# Design review of a minibinder against a Brevundimonas DUF6950 protein

The binder covered a patch of the DUF6950 domain-containing protein from Brevundimonas made up of the N-terminal helix, a second helical stretch and the neighbouring loops. This surface mixed exposed hydrophobic side chains with charged ones. All structures and outcomes described here were computed predictions, and none was tested by experiment.

Target sequence: MARETIRREAAVRACMARFNGKELRYGVADCVRLVGHSMHKLGVGAPLLKGVRYRSELGAAKALKGLGFADLAEAVDALGFVRIGAAMAWPGDIIAGPSREDGPFRLALSVAHEYGAVRTLAFGPTPDGRVICGVGKPDLSHPDVIAWRVAHG

Starting minibinder, 88 residues: MMSEAEKFEKEFDELFKELEEILKEVSKVISKEKLDEFEYIYRHSKNSWKVFKEFISKHGGSFIEGVRDFFNRLKEFYEFLKEILRKN

Folding the sequences together gives this model.
């Protein structure tokens, strides 16, 4: 029980150590790999785009469609995680929200940094035009927000 | 009569005080590496509660289940620290 809390905090620390401050590079350091690292540290799940190389947002979208998924939420559902209210999220859980751009993805993934997903670790824009992984406050009231418990049933 | 939000704030304040006190005692019987890990959890949770309070203040009681769950996770962490002391 408390072992779960300790594991989740360690997973978030590991995600922060690997991704915080990193610039977005599709197929190297992106939201798919970020949530994958959380799942890896929690000992559950599998890579969302396993066995597929991609180097661009369009390439990632083609990979997703090639695996048979309409969007990233469908891919996360297929891992068997249960959807939860965002306020019920634990550190390390997966959060989806609206994508920032006119790109092929409707949704972007992030990792809950705290309980209640009141802050998330996510790739986001900076004033100089770069997209950097950092901790921020999501709009949890947005209708496109989805959260999953990263755990086996 | 206190509102539910005021009750949660009081309960969290008391739990964080208890966590701070028990961590001082636990520090005497665990490694420096484990102490760093537990102090991180304490600080991270305090920061989380500060942000969660701001969120509840803006959005009302619809998030009460999440707040209660968060409190219960912290209470389990406190009970775990008590168990460390009992075994040492």
């Amino acid at each position: 029980m408390a072992r779960e809390t300790i594991r989740r905090e360690a997973a978030v620390r590991a995600c922060m150590a690997r991704f915080n401050g990193k610039e977005l590079r599709y197929g190297v350091a992106d939201c798919v790999r970020l949530v994958g690292h959380s799942m890896h540290k929690l000992g559950v799940g599998a890579p969302l785009l396993k066995g597929v190389r991609y180097r661009s947002e369009l390439g990632a979208a083609k990979a997703l469609k090639g695996l048979g998924f309409a969007d990233l939420a469908e891919a996360v559902d297929a891992l068997g995680f249960v959807r939860i209210g965002a306020a019920m999220a634990w550190p390390g859980d997966i959060i989806a929200g609206p994508s920032r751009e006119d790109g092929p993805f409707r949704l972007a993934l992030s990792v809950a940094h705290e309980y209640g997903a009141v802050r998330t670790l996510a790739f986001g824009p900076t004033p100089d035009g770069r997209v950097i992984c950092g901790v921020g406050k999501p709009d949890l009231s947005h209708p496109d927000v989805i959260a999953w418990r990263v755990a086996h049933g | 009569m206190m509102s539910e939000a005021e009750k949660f704030e009081k309960e969290f304040d008391e739990l964080f005080k208890e966590l701070e006190e028990i961590l001082k005692e636990v520090s005497k019987v665990i490694s420096k590496e484990k102490l760093d890990e537990f102090e991180y959890i304490y600080r991270h949770s305090k920061n989380s509660w500060k942000v969660f309070k701001e969120f509840i203040s803006k959005h009302g009681g619809s998030f009460i289940e999440g707040v209660r769950d968060f409190f219960n996770r912290l209470k389990e962490f406190y009970e775990f620290l008590k168990e460390i002391l009992r075994k040492n």

Helix 2 of the binder ran past target I6, E9 and R13 and on to the segment from H113 to R119. Helix 3 lay against target A87, M88, W90 and Y115 and reached the target's N-terminus. Each candidate added mutations to the working design, meaning the best binder found up to that point, and was compared with it.

## Helix 3 and the surface around target W90

The first candidate combined M2K, D69E and F80Y. Binder M2 sat in a loop with no lasting target contact, while in helix 3 D69 rested on target M88 and hydrogen-bonded to W90, and F80 lay against target A2 and I6. Predicted binding was essentially unchanged, and the starting design was kept. K2 stayed out of the interface, E69 retained the aspartate's contacts and also leaned on W90, and Y80 covered the same residues as before. Binder R43 came near the like charge of target R13. The two conservative interface changes appeared to be tolerated here.

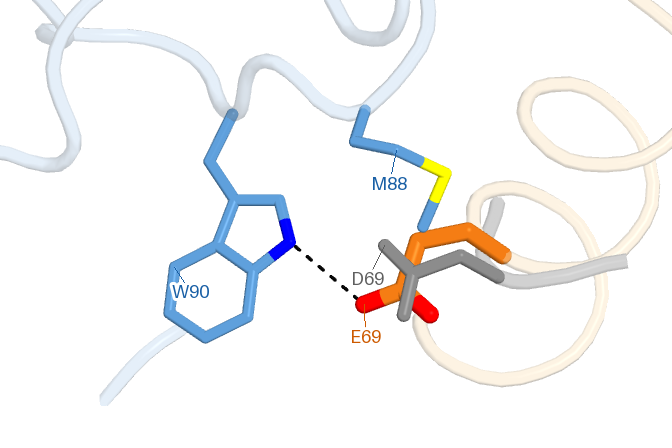
Binder mutation D69E beside target M88 and W90, with the old side chain in gray, the new one in orange and target residues in blue. Throughout, dashed lines are the polar contacts of just the one model drawn; the discussion ignores those that don't recur across predictions.

Next came E65L and E76Q, both in helix 3, where E65 had grazed target M88 and E76 had rested against target M1. This candidate scored level with the working design and was not adopted. L65 still only brushed M88, and Q76 made slight contact with target M1 and A2. Neither negative charge seemed essential.

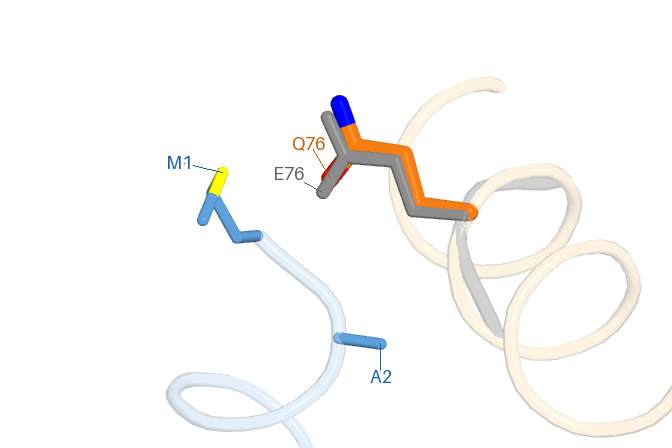
Binder mutation E76Q with target M1 and A2.

Y40E and R73S changed a helix 2 tyrosine that lay against target R13 and a helix 3 arginine that lay across target W90 and Y115. Predicted binding was greatly reduced. E40 hardly reached R13, and S73 touched and hydrogen-bonded to Y115 but no longer met W90. The salt bridge to R13 passed from binder D36 to E37, and binder D69 left M88, while binder S48 and F52 gained contacts with target E114 and Y115, respectively. The surface coverage of the larger side chains was probably missed, although the two mutations could not be separated.

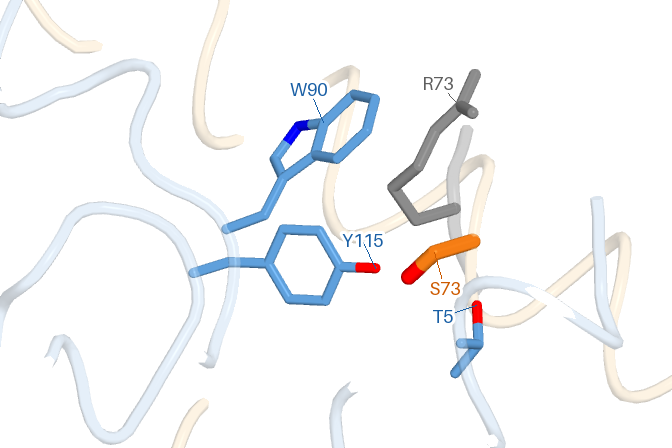
Binder mutation R73S with target T5, W90 and Y115.

## The middle of helix 2 and target H113 to R119

H44F was tried with D69S and F80L. Binder H44, in helix 2, had hydrogen-bonded to target E9 and H113, including the H113 backbone, and had also touched E114. Binder D69 had met target M88 and W90, and F80 had met A2 and I6. The candidate scored far below the working design. It could not be placed reliably on the target, so its contacts were unknown. Phenylalanine cannot make histidine's side-chain hydrogen bonds, which was a plausible cause, but both helix 3 side chains had also become smaller.

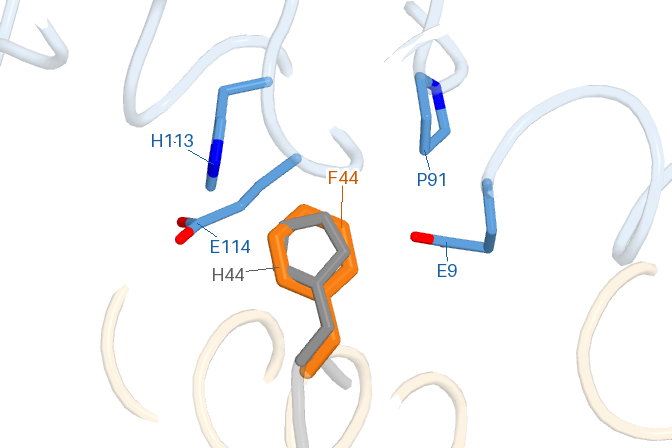
Binder mutation H44F with target E9, P91, H113 and E114.

Another candidate carried I41N, E54Y and F70L. In helix 2, I41 had sat against target I6 and E9, and E54 had formed a salt bridge with target K137. In helix 3, F70 had leaned on target Y115. The modelled interaction got much weaker, and no dependable binding arrangement emerged. A polar amide beside I6, the removal of a charge partner and the loss of a ring beside Y115 might each have contributed.

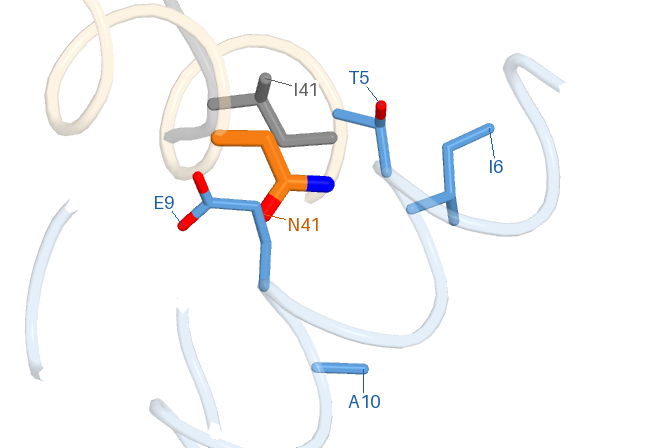
Binder mutation I41N, laid onto the earlier design's pose, with target T5, I6, E9 and A10.

F38K, V51L and F52L all fell in helix 2. F38 had contacted target I6, V51 had contacted V118 and R119, and F52 had contacted G116 and V118. This combination came out far behind in the prediction. L51 kept the valine's partners, but K38 scarcely met I6 and L52 retained only V118. The salt bridges from binder D36 to target R13 and from binder E54 to target K137 also disappeared. Thinner hydrophobic coverage, particularly over I6, was one likely reason.

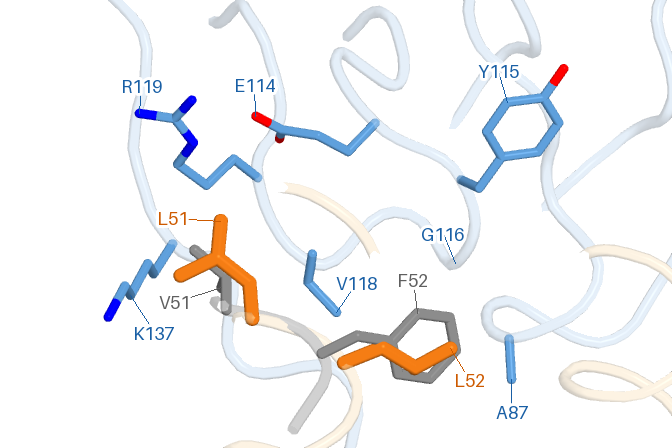
Binder mutations V51L and F52L with nearby target residues, including Y115, G116, V118 and R119.

S48K and G66F enlarged two small residues: S48 in helix 2, which adjoined target E114, and G66 in helix 3, which lightly touched target A87 and M88. Predicted binding was much weaker, and the binder's position became uncertain. Although lysine could in principle have paired with E114, one or both sites may have lacked room for a large side chain.

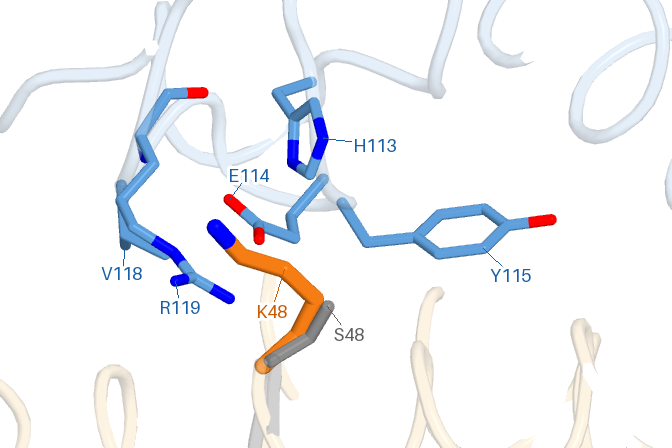
Binder mutation S48K, laid onto the earlier design's pose, with target H113, E114, Y115, V118 and R119.

S48E and R73E replaced the same serine beside target E114 and the arginine over target W90 and Y115. Predicted binding fell sharply, again without a trustworthy placement. E48 may have been repelled by E114, and E73 reversed a charge one helical turn from the binder's own acidic D69. Neither explanation could be checked against contacts.

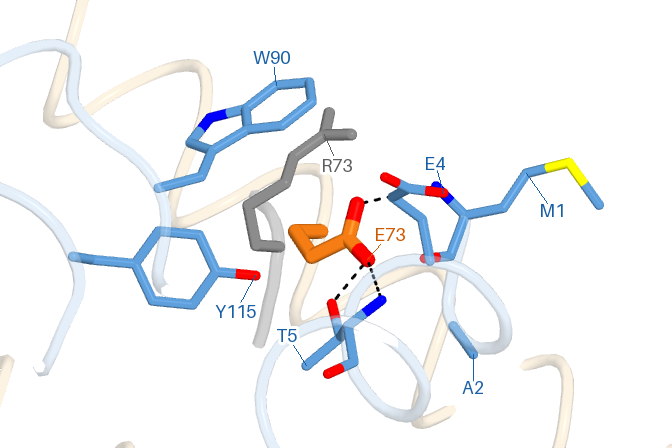
Binder mutation R73E with target W90, Y115 and the N-terminal residues M1, A2, E4 and T5.

## Target I6, E9, R13 and the adjoining loop

I41V and D69N altered the isoleucine against target I6 and E9 and the aspartate against target M88 and W90. Predicted binding was about unchanged, leaving the starting sequence as the working design. V41 kept the same partners, N69 stayed on M88 without the hydrogen bond to W90, and binder Y40 gained contact with E9. A smaller hydrophobic residue apparently sufficed at position 41, and the W90 hydrogen bond seemed dispensable in this setting.

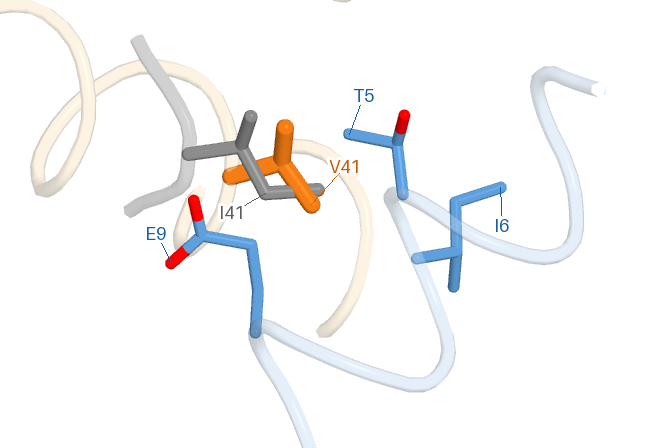
Binder mutation I41V with target T5, I6 and E9.

The next candidate joined E37L and Y40F in helix 2 with F80Y in helix 3. E37 had only skimmed target I6, A10 and R13, Y40 had lain against R13, and F80 had covered A2 and I6. Predicted binding improved, and this became the working design. L37 settled onto target A10 and R13, F40 reached E9 as well as R13, and Y80 kept the existing contacts. F80Y had already appeared in a neutral candidate, so the helix 2 pair was the likelier source of the gain. Nonpolar side chains there may have suited the alanine and the hydrocarbon portions of E9 and R13.

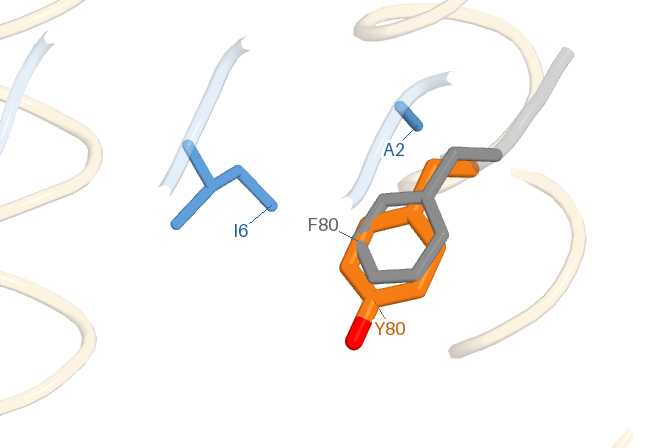
Binder mutation F80Y with target A2 and I6.

On that background, H44N was paired with D69E. H44 had hydrogen-bonded to target E9 and H113 and touched E114, while D69 had engaged M88 and W90. The candidate scored below the working design. N44 kept only the bond to E9, whereas E69 held on to both M88 and W90. Binder F40 lost target E9 and binder V51 lost target R119, which binder N47 now touched. The sparser contacts around position 44 may have accounted for the decline.

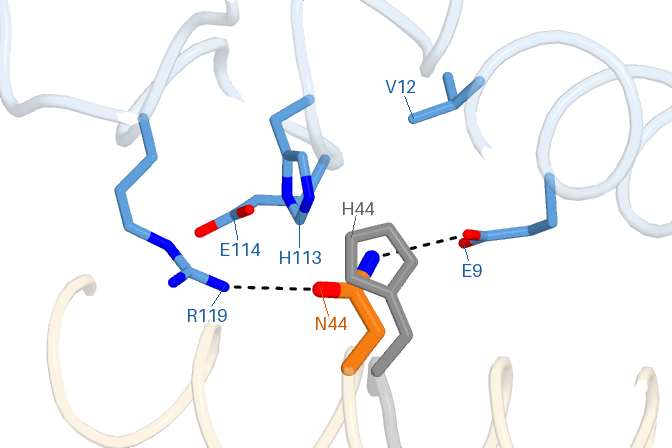
Binder mutation H44N with target E9, V12, H113, E114 and R119.

H44N was then paired with F52M. The histidine had the same partners, target E9, H113 and E114, and F52 in this working design lay against target Y115, G116 and V118. The modelled interaction got stronger, and both mutations were carried forward. N44 now hydrogen-bonded to both E9 and R119 and touched E114, while M52 only grazed target A87, Y115 and G116. Binder L37 gained target E9, and binder F40 gained V12 and H113. Contacts from binder S48 to E114 and V51 to R119 were lost, as was the E54 salt bridge to K137.

Asparagine at position 44 had thus accompanied both a loss and a gain, so its value seemed to depend on the rest of the binder. The flexible methionine may have let helix 2 settle differently against the target's N-terminal helix.

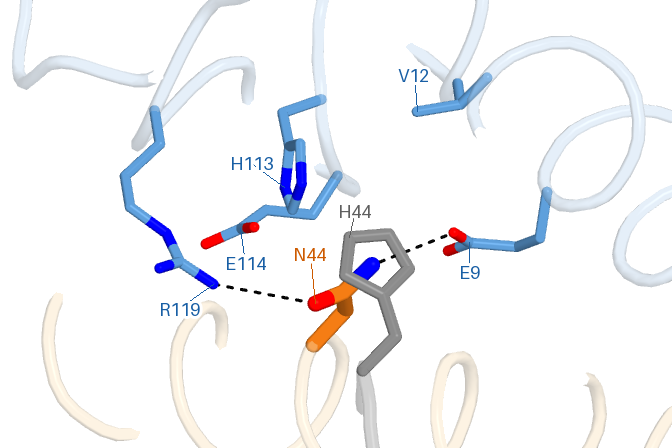
Binder mutation H44N amid target E9, V12, H113, E114 and R119.

## The target's N-terminus and the region of Y115

The reversal M52F came with H59Y and E76D. M52 had lightly touched target A87, Y115 and G116, the binder loop residue H59 had no persistent partner, and E76 had just reached target A2. Predicted binding was reduced. F52 rested on Y115 and G116, Y59 met target S141, and D76 touched M1 and A2 and hydrogen-bonded to the M1 backbone. Binder F55 also gained target V118 and L140. However, binder F40 lost H113, I41 lost T5, and N44 lost its bond to R119. This suggested that the seating of positions 40 to 44 mattered more than the added contacts, though it did not single out F52.

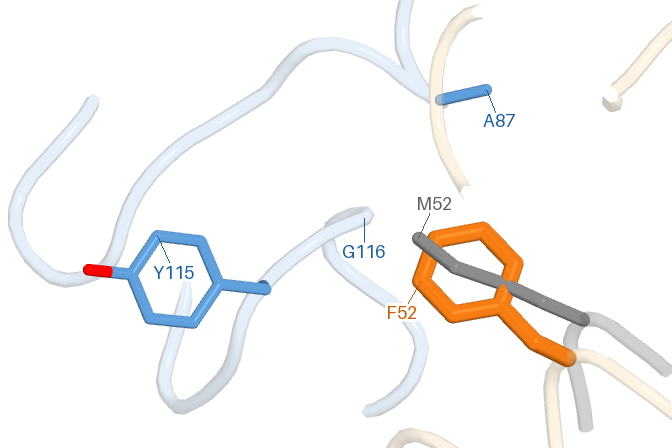
Binder mutation M52F with target A87, Y115 and G116.

F38Y and D69E changed the helix 2 ring on target I6 and the helix 3 aspartate on target M88 and W90. The candidate came out far behind in the prediction. Y38 still lay on I6, and E69 touched and hydrogen-bonded to W90, though it no longer met M88. These small differences did not explain so large a drop. Burying the new hydroxyl may have been costly, but D69E, despite its earlier appearance in a neutral candidate, could not be ruled out.

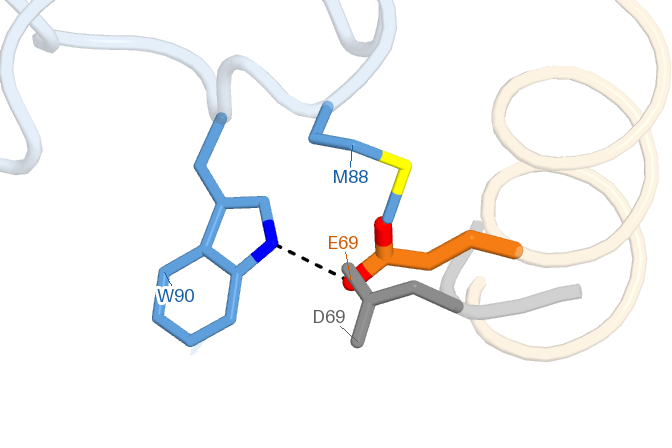
Binder mutation D69E with target M88 and W90.

S48G was combined with Y80H. In the working design, S48 lay against target Y115 and hydrogen-bonded to its backbone, and Y80 contacted target R3 and I6. Predicted binding was weaker. G48 made only glancing contact with target E114, V118 and R119, and H80 sat on A2 and I6. Binder N44 gained hydrogen bonds to target H113 and V51 regained R119, but binder L37, F40 and I41 lost E9, H113 and T5, respectively. Glycine removed the serine hydroxyl and may have loosened the helix, while histidine probably offered I6 a less hydrophobic cover.

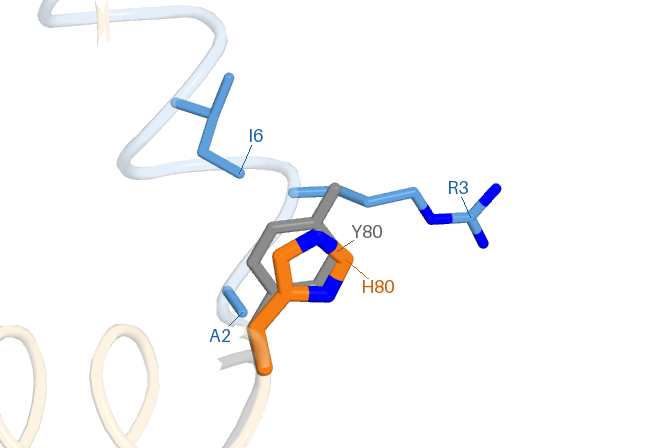
Binder mutation Y80H with target A2, R3 and I6.

D36S and E76K replaced two acidic residues, D36 in helix 2 and E76 in helix 3, which had only brushed target R13 and A2, respectively. The modelled interaction got far weaker, and the binder could not be positioned with confidence. The slight original contacts did not account for this. Since E76Q had been tolerated earlier, a positive charge near the target's N-terminus and R3, or the combined shift in charge, was a possible cause.

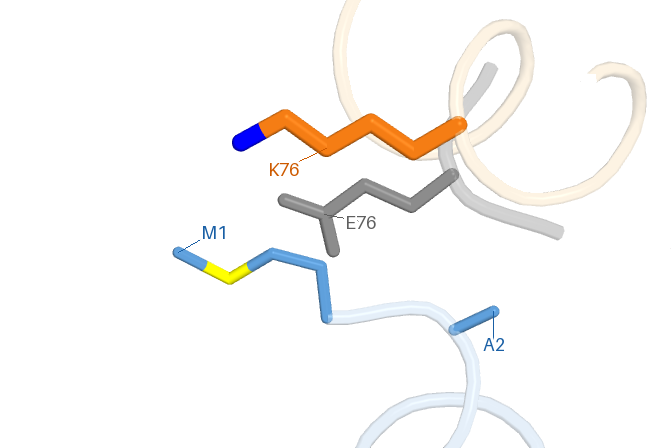
Binder mutation E76K with target M1 and A2.

## The interface as a whole

The best design was the one produced by H44N and F52M, which also carried E37L, Y40F and F80Y. It scored above the starting design, and its interface was predicted with confidence.

Final sequence: MMSEAEKFEKEFDELFKELEEILKEVSKVISKEKLDLFEFIYRNSKNSWKVMKEFISKHGGSFIEGVRDFFNRLKEFYEYLKEILRKN

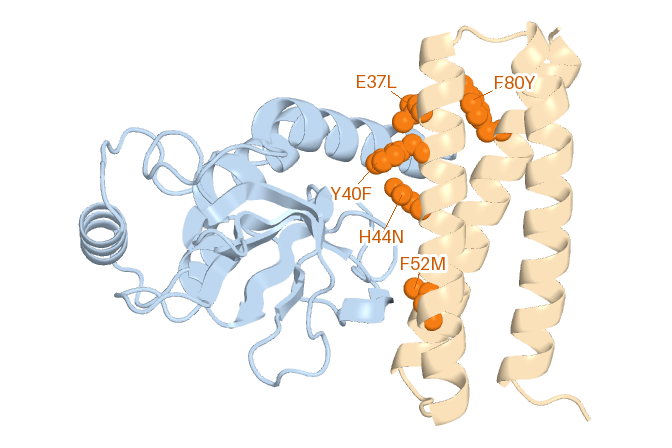
The whole final complex, with the target in pale blue, the binder in pale orange and the side chains that differ from the start as orange spheres.

The predictions favored a hydrophobic face along the target's N-terminal helix. Binder L37 and F40 covered the stretch from target E9 to R13, while F38, I41, F77 and Y80 surrounded target I6. Valine was tolerated at position 41, as was either phenylalanine or tyrosine at 80. Toward the loop, they favored a hydrogen-bonding side chain at binder position 44 facing target E9, best as asparagine together with methionine at 52, and a small serine at 48 beside target Y115. On helix 3, they favored keeping F70 and R73 against target Y115, with R73 and D69 meeting W90.

Because mutations always came in groups, the warnings were less certain for any single position. The predictions disfavored candidates that made binder positions 38, 40 or 41 more polar, put phenylalanine at 44, replaced S48 or R73, added bulk at 66, put leucine or histidine at 80, or placed a positive charge at 76.